Researcher: What surface does the binder cover on this GAF domain-containing protein from Bacillales? Here are the sequences.

Target: MEYKGCSPGESVLVDQACEKVLTELECDFVGLALQNTDGPDVKWHYAAGNSNEKYKRITVRYGKGIAGKVISTGRPMYVDNFPENIAGKALEYPIMLAEGLKHAYAVPIHFNGVPKGVLLIGNRSEQPISESRQSTARDAARTLEKKLNG

Starting binder: QSLSGVSAAEAKNIALAAAGMLGNKEIRKELKDLLKENKGLLDFSLFEDQPNKELKKVVKEVQ

Modelled complex:
């Protein structure tokens, strides 16, 4: 209930945590998506390295898109060489479209043991996200969980 | 070939997100299909002010 969306103080805390994660990761884009407390909708609440403001208007539902699938499965998701190596249609992955991402790794963020958020890192170049970077992103997700849960 | 469960408002935002990738033929086709499925629900005049020429072309092709 307390974490529905960002109050001014909570938004600053989220932004500061995400900026620290981005400086520790060598990637083009970092995003944090959160599921609404009132329903199945998942929205991008923070982005760093974003090329525009479109991420703010993206909503996917539980089980849909990268963020919705990570929340529903509780498992990380890697998108390789978008849009070539995807299940389903490219339009199901609006964050990849909006930010021009070729590769993305998305990790669940748990609130009280339940996956309700997603940390996504992404690259626009042909460089895949290495296993080392994936491991660093998983560690960053654990750090964000501690900061956001409180 | 539809995005099941997408509202007209979501379809608009997906179209705007996809604008930069419409050089890809498969994405372009997916967008045409999405817009056709929402033709009666989505006000296409919302796209007239967009600077992206490829998005405007796709919108014209659906109408």
């Amino acid at each position: 209930m307390e974490y529905k969306g960002c109050s001014p103080g909570e938004s600053v805390l989220v932004d500061q945590a995400c900026e620290k994660v981005l400086t520790e990761l060598e990637c083009d884009f970092v995003g944090l998506a959160l599921q609404n407390t009132d329903g199945p909708d998942v929205k991008w609440h923070y982005a760093a390295g974003n090329s525009n403001e479109k991420y703010k208007r993206i909503t996917v539902r539980y089980g849909k898109g990268i963020a919705g699938k990570v929340i529903s499965t509780g498992r990380p998701m890697y998108v390789d060489n978008f849009p070539e190596n995807i299940a389903g249609k490219a339009l199901e992955y609006p964050i990849m479209l909006a930010e021009g991402l070729k590769h993305a790794y998305a990790v669940p963020i748990h609130f009280n043991g339940v996956p309700k958020g997603v940390l996504l890192i992404g690259n626009r170049s042909e460089q895949p996200i290495s296993e080392s970077r994936q491991s660093t992103a998983r560690d960053a997700a654990r750090t964000l969980e501690k900061k956001l849960n409180g | 070939q539809s995005l099941s469960g997408v509202s007209a408002a979501e379809a608009k935002n997906i179209a705007l997100a996809a604008a930069g990738m419409l050089g890809n033929k498969e994405i372009r086709k997916e967008l045409k299909d999405l817009l056709k499925e929402n033709k009666g629900l989505l006000d296409f005049s919302l796209f007239e002010d967009q600077p992206n020429k490829e998005l405007k072309k796709v919108v014209k092709e659906v109408q």

Modeller: It covers a mostly helical patch where the target's A90, L91, L97 and A98 offer nonpolar surface, bordered by its basic K54, R57, R61 and K89. The binder meets this with its N-terminal loop, its first two helices and the loop between them. The structures and binding effects discussed here are all predicted, not measured.

Researcher: What does G20E do, in the binder loop after helix 1?

Modeller: Predicted affinity is essentially unchanged. The glycine has no steady target contact, and the glutamate only grazes the target's K54, forming no salt bridge despite the opposite charges. The binder's M21 also loses its packing against the target's F82. The starting design remains the parent sequence, the best so far, against which a mutant is compared.

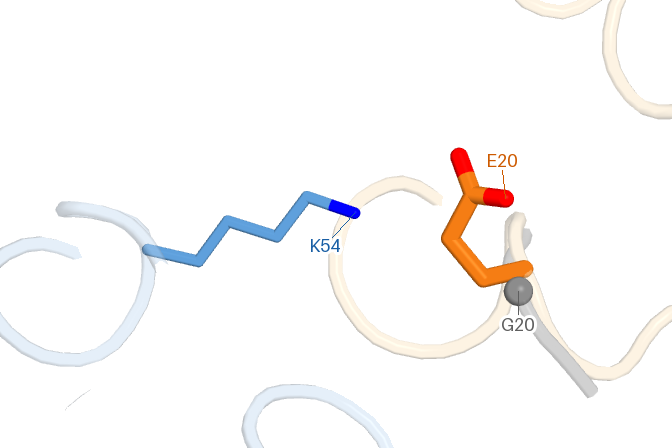
G20E beside the target's K54, with the old side chain in gray, the new one in orange and target residues in blue. The close-ups each come from a single predicted structure, whose polar contacts are dashed; some don't hold up in repeat predictions, and the text doesn't count them.

Researcher: And L16I, in helix 1?

Modeller: This substitution is expected to enhance affinity. The leucine hydrogen-bonds to the target's K54 through its backbone; isoleucine keeps that bond and also packs against K54. Its branch near the backbone may suit the lysine's nonpolar stem. Elsewhere, the binder's E10 gains a salt bridge with the target's R61. This mutant becomes the parent sequence.

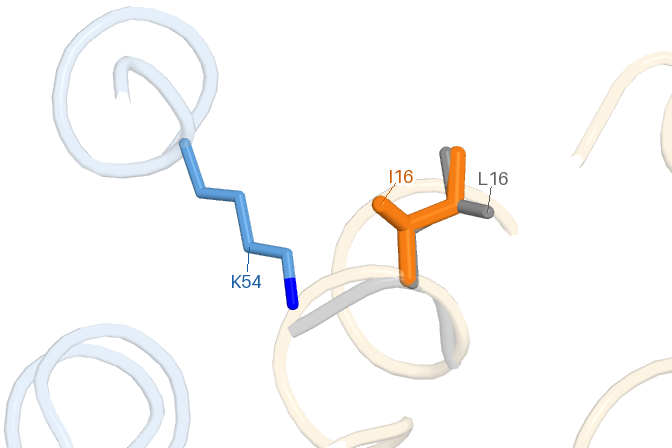
L16I next to the target's K54.

Researcher: What about G5D+M21E, both in loops?

Modeller: The modelled interaction gets stronger. D5 retains the glycine's backbone hydrogen bond to the target's R61. E21 still rests against the target's L97, though it lacks methionine's contact with F82, and the binder's Q1 now packs against the target's K64. Added negative charge may suit this basic rim, but neither substitution can be credited alone. Both are carried forward.

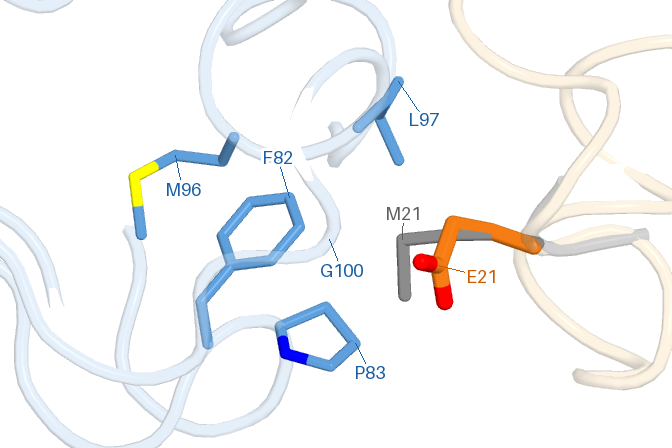
M21E with the target's F82, P83, M96, L97 and G100.

Researcher: How does E26K fare, in helix 2?

Modeller: It is expected to reduce affinity. The glutamate makes no lasting target contact, whereas lysine packs against the target's I86 and hydrogen-bonds to the backbone of G88. However, the binder's D5 loses its bond to R61, and its N13 stops packing against R57. The new contacts may shift the binder, or positive charge may be unwelcome near the target's K89. The parent sequence stays.

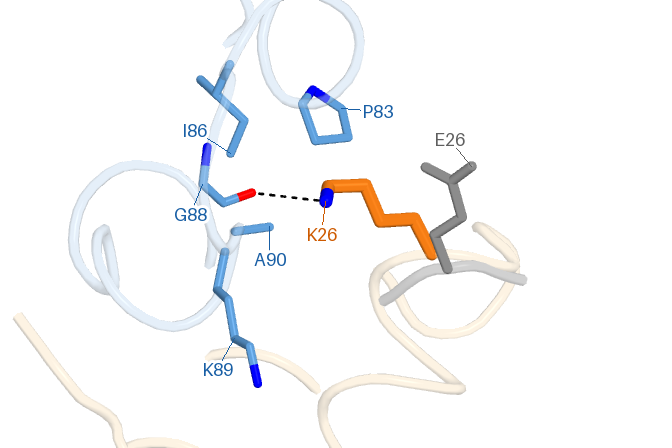
E26K with the target's P83, I86, G88, K89 and A90.

Researcher: What happens with its neighbour, I27L?

Modeller: The modelled interaction gets much weaker. In the parent sequence, I27 sits against the target's A90 and L97; with leucine, the binder has no reliably predicted placement. The two side chains are equal in size and both nonpolar, so the position of the branch probably matters here. Isoleucine is retained.

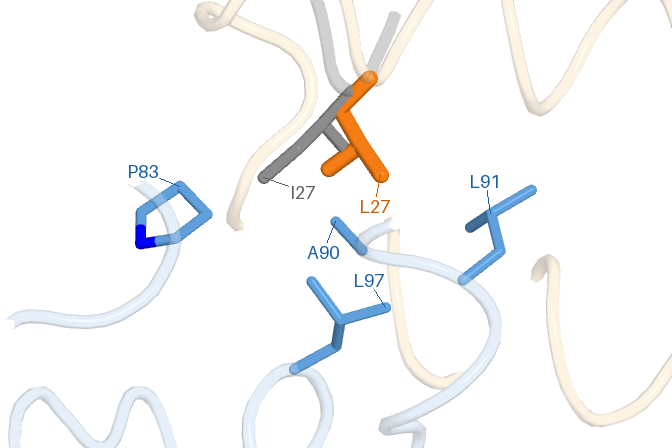
I27L among the target's P83, A90, L91 and L97.

Researcher: What does G20E do in the current parent sequence?

Modeller: Here it is expected to reduce affinity sharply. Glycine and glutamate both merely brush the target's K54, and the binder's D5 loses its backbone bond to R61. That hardly explains so large an effect. With E21 now adjacent, crowding of negative charges is a possibility. G20E is dropped, and its effect evidently depends on the surrounding sequence.

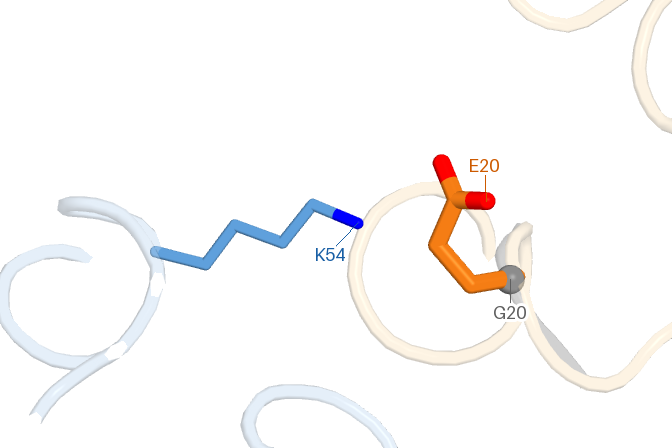
G20E near the target's K54.

Researcher: And D5G+G23K, which restores one loop glycine and replaces another?

Modeller: The pair weakens the modelled interaction. G5 only skims the target's R61, without the aspartate's backbone bond, and position 23 has no steady target contact as either residue. The binder's S2 gains a hydrogen bond to the target's E92, but its Q1 and L3 come away from K64 and K89, respectively. The N-terminal loop seems to rearrange, though either substitution could be responsible. Neither is kept.

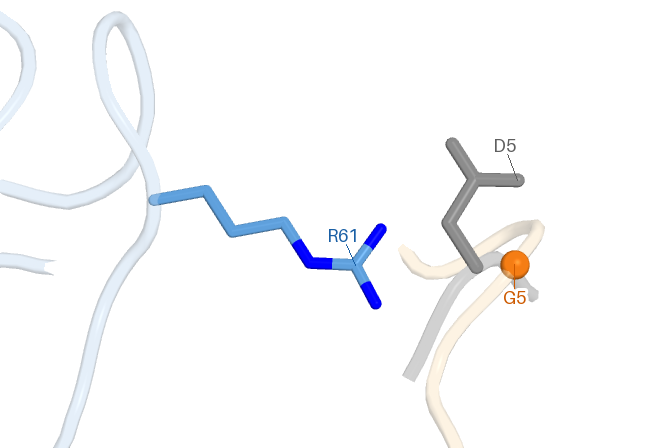
D5G beside the target's R61.

Researcher: How about D5G+G20E?

Modeller: Affinity is expected to fall. G5 preserves the backbone bond to the target's R61 this time, and E20, like the glycine, scarcely reaches K54. The binder loses packing between Q1 and K64, L3 and K89, and N13 and R57. The decline is smaller than with G20E alone, so it cannot simply be blamed on removing the aspartate. The parent sequence is unchanged.

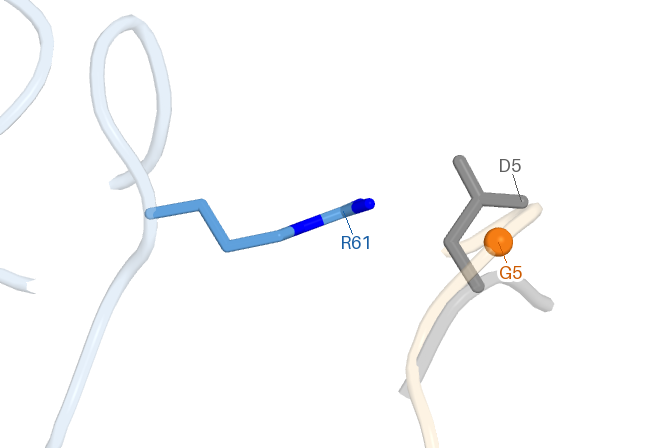
D5G with the target's R61.

Researcher: What does L31E do, in helix 2?

Modeller: It is expected to reduce affinity greatly. The leucine packs against the target's L91, as do the binder's L3, I14, E30 and L34. With glutamate, no trustworthy arrangement of the complex emerges. A charge in this largely nonpolar cluster would probably lose contact with water without finding a partner. L31 stays.

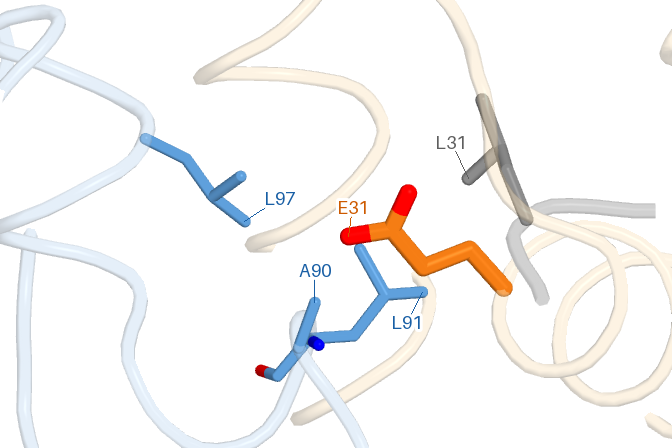
L31E laid onto the parent sequence's pose, with the target's A90, L91 and L97.

Researcher: And L46A, in helix 3?

Modeller: The modelled interaction is about as strong as before. Neither leucine nor alanine makes steady contact with the target. The binder's D5 does lose its backbone bond to R61, which suggests that losing this bond need not be costly. With no gain, the substitution is not adopted.

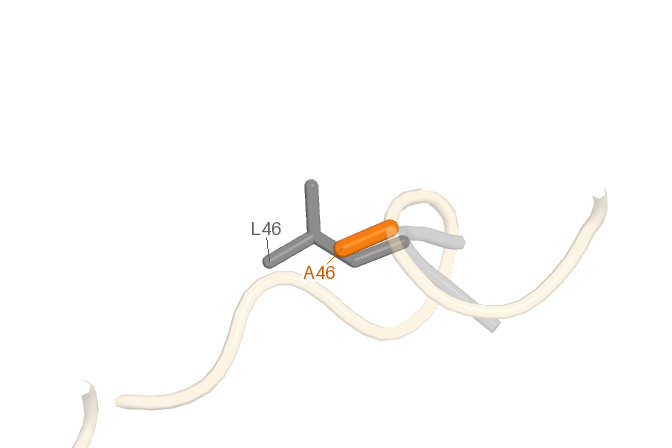
L46A, with no target residue close enough to be drawn.

Researcher: What about D5E+E10L, in the N-terminal loop and helix 1?

Modeller: A large loss of affinity is expected. In the parent sequence, both positions engage the target's R61, D5 through its backbone and E10 through a salt bridge. The mutant cannot be placed on the target with confidence. Leucine cannot form that bridge, which is a plausible cause, but the longer side chain at position 5 may contribute. Both are discarded.

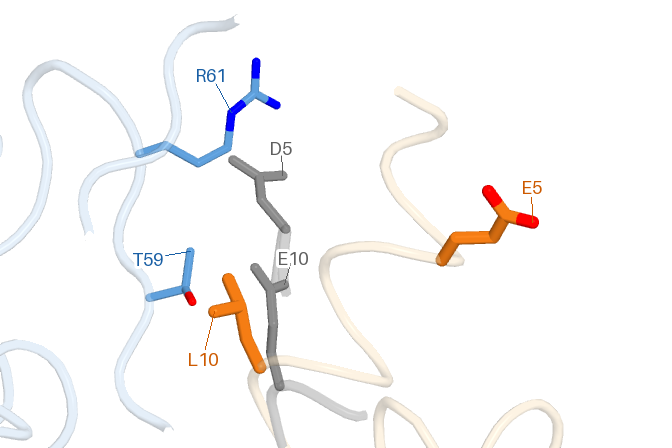
D5E+E10L near the target's T59 and R61.

Researcher: What comes of combining G20E+E26K?

Modeller: The modelled interaction becomes far weaker. E20 remains at the fringe of the target's K54, while K26 again reaches I86 and the backbone of G88. The binder's N24 gains a hydrogen bond to the target's E84, but its I27 loses contact with A90 and its Q1 with K64. Each substitution is unfavorable alone in this parent sequence, and the added contacts do not rescue the pair, so it is set aside.

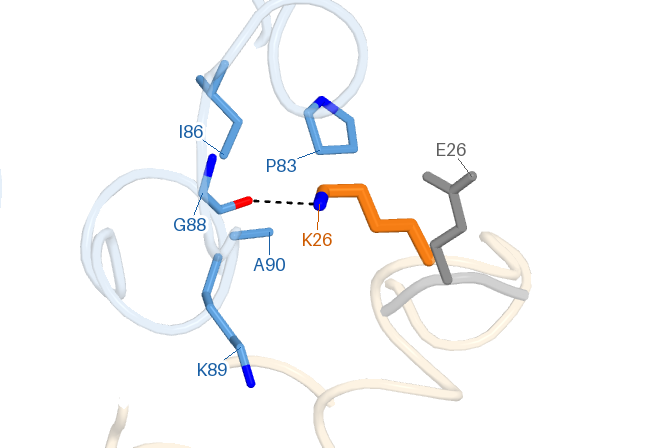
E26K alongside the target's P83, I86, G88, K89 and A90.

Researcher: How does A19V fare, in helix 1?

Modeller: Valine is expected to reduce affinity. Like alanine, it makes only marginal contact with the target's K54, so the contacts do not explain the result. Alanine favors helices more than valine does, which might matter here. A19 is kept.

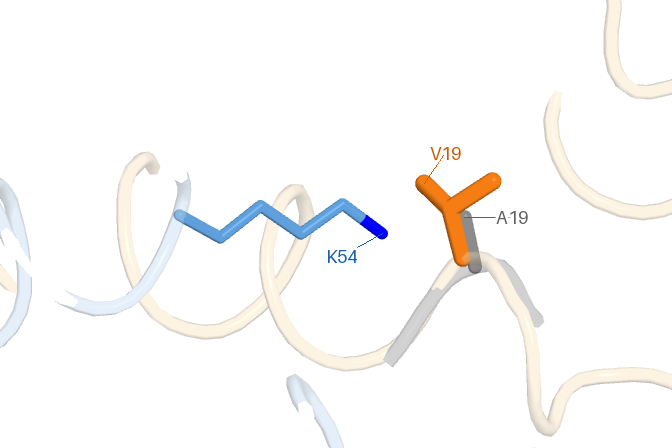
A19V beside the target's K54.

Researcher: And L3K, in the N-terminal loop?

Modeller: The modelled interaction weakens greatly. L3 lies against the target's K89, L91 and E92, but lysine holds no steady contact, even with the acidic E92. The binder's Q1 also leaves the target's K64. The leucine probably serves as a nonpolar anchor for this loop, and it remains in the parent sequence.

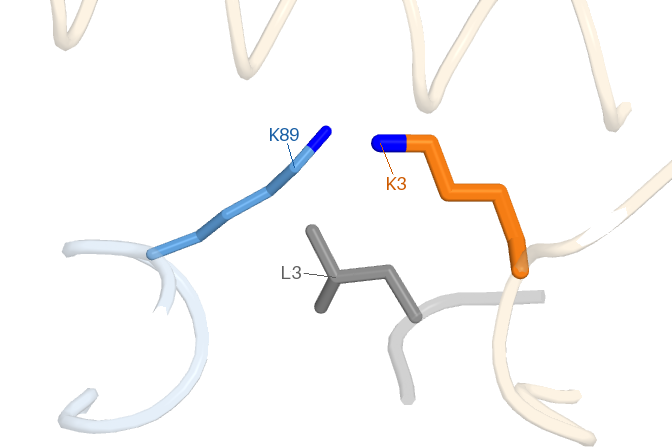
L3K near the target's K89, with the old binder laid onto the new pose.

Researcher: What about L3V at the same position?

Modeller: This too is expected to reduce affinity, though less severely. Valine loses the leucine's contacts, and the binder's Q1 and D5 lose theirs with K64 and R61. Being nonpolar is apparently insufficient; leucine's reach and shape seem to matter as well. Valine is not taken forward.

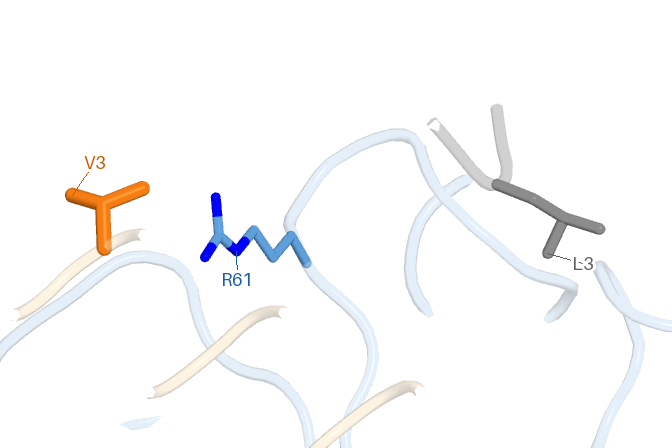
L3V with the target's R61, the old binder laid onto the new pose.

Researcher: What does E10Q+E30M do, with one substitution in each of the first two helices?

Modeller: It makes the modelled interaction much weaker. The parent sequence's E10 pairs with the target's R61, while E30 packs against K89, A90 and L91 and hydrogen-bonds to the backbone of A90 and L91. The mutant's position on the target is uncertain. Glutamine lacks the charge for a salt bridge, and methionine is a poor hydrogen-bond acceptor, so either could be responsible. Both glutamates stay.

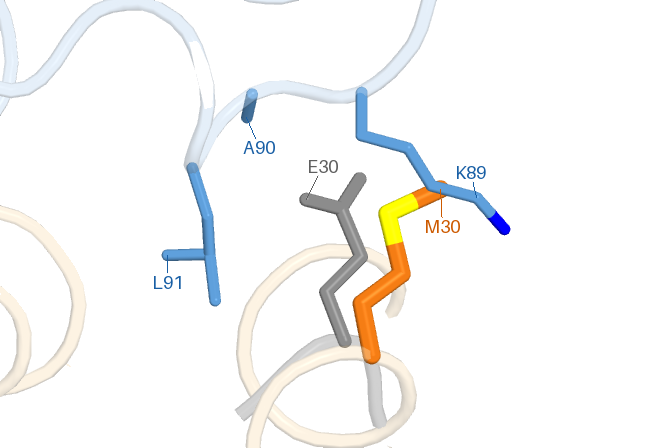
E30M laid onto the parent sequence's pose, with the target's K89, A90 and L91.

Researcher: And L41K, in a loop beyond helix 2?

Modeller: Lysine here is expected to enhance affinity. Neither residue has steady contact with the target, so the interface offers no explanation. An indirect effect on the binder's own structure is possible. This mutant becomes the parent sequence.

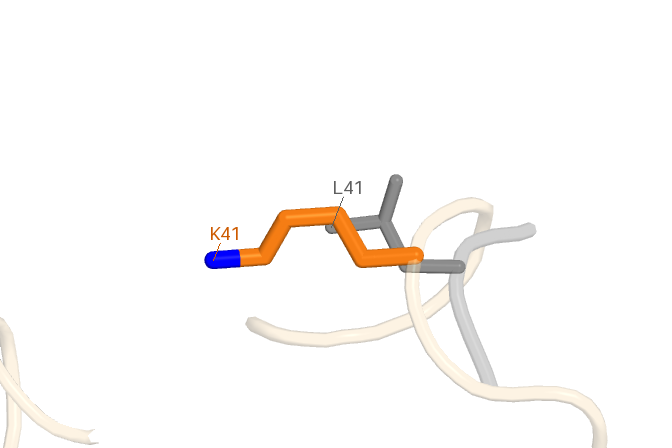
L41K, with no target residue near enough to be shown.

Researcher: What happens with A19M, in helix 1?

Modeller: Predicted affinity drops steeply. Methionine, like alanine, only grazes the target's K54. The binder's I16 gains packing against R57, but its K12 comes close to that same positive residue, and its I27 loses contact with the target's P83. Together with A19V, this suggests that position 19 tolerates added bulk poorly. Alanine stays.

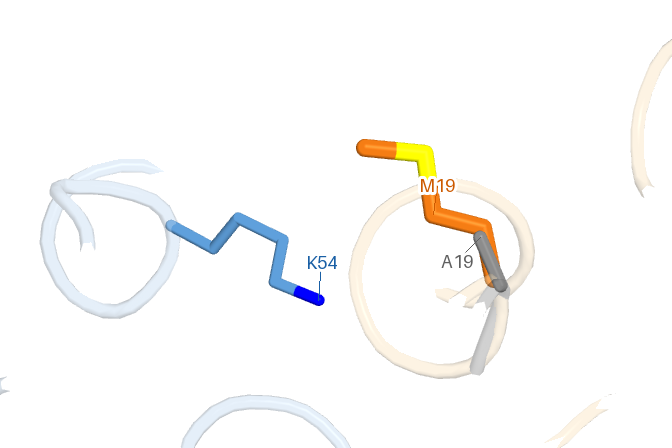
A19M next to the target's K54.

Researcher: And G20E+L34F, the second of them in helix 2?

Modeller: The modelled interaction gets weaker. E20 now goes beyond glycine's glancing contact, packing against the target's K54 and A98 and forming a salt bridge with K54. F34 contacts the target's L91, as leucine does. But the binder's L31 loses L91, and its A17 loses a backbone-to-backbone hydrogen bond with A98. The ring may crowd L31, although the two effects cannot be separated. Neither substitution is kept.

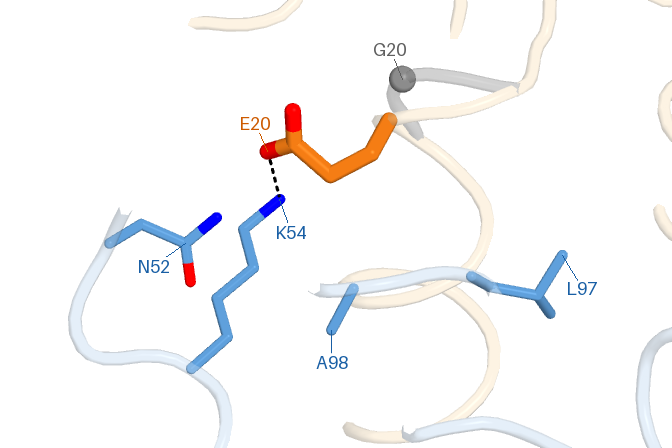
G20E with the target's N52, K54, L97 and A98.

Researcher: Which design is best overall?

Modeller: The one carrying G5D+L16I+M21E+L41K. It is expected to have much higher affinity than the starting binder, and its interface is predicted with confidence.

Final binder: QSLSDVSAAEAKNIAIAAAGELGNKEIRKELKDLLKENKGKLDFSLFEDQPNKELKKVVKEVQ

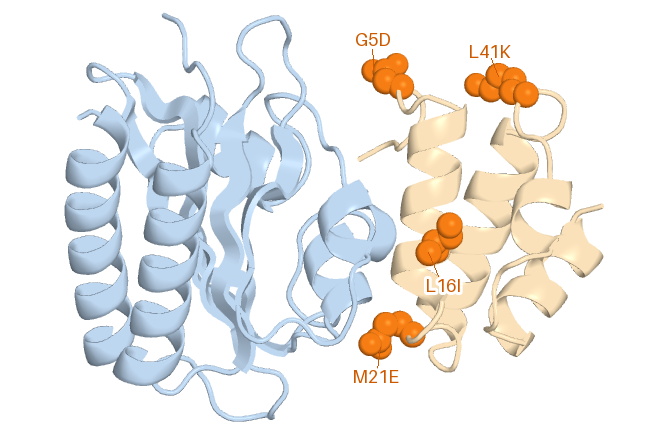
The whole final complex, with the target in pale blue, the binder in pale orange and side chains that differ from the start as orange spheres.

Researcher: So what does this target want from a binder?

Modeller: The predictions favor closely fitted nonpolar side chains around the target's L91, supplied by the binder's L3, I14, L31 and L34, with isoleucine at 27 against P83, A90 and L97. Along helix 1, they favor I16 against K54, in a pose where N13 bonds to the backbone of R57 and A17 sits against P94 and A98. I14, N13 and A17 are never varied, so their roles rest on contacts alone.

Among polar residues, the models favor glutamate at 10 for the target's R61 and at 30 for the backbone of A90 and L91, though both are replaced only in double mutants. D5 and E21 are favored as a pair, and K41 for reasons the contacts do not reveal.

They disfavor lysine or valine at 3, leucine at 27, glutamate at 31, added bulk at 19, lysine at 26, and glutamate at 20 once the other gains are in place. A new contact, even a salt bridge, can accompany lower predicted affinity when existing ones are lost.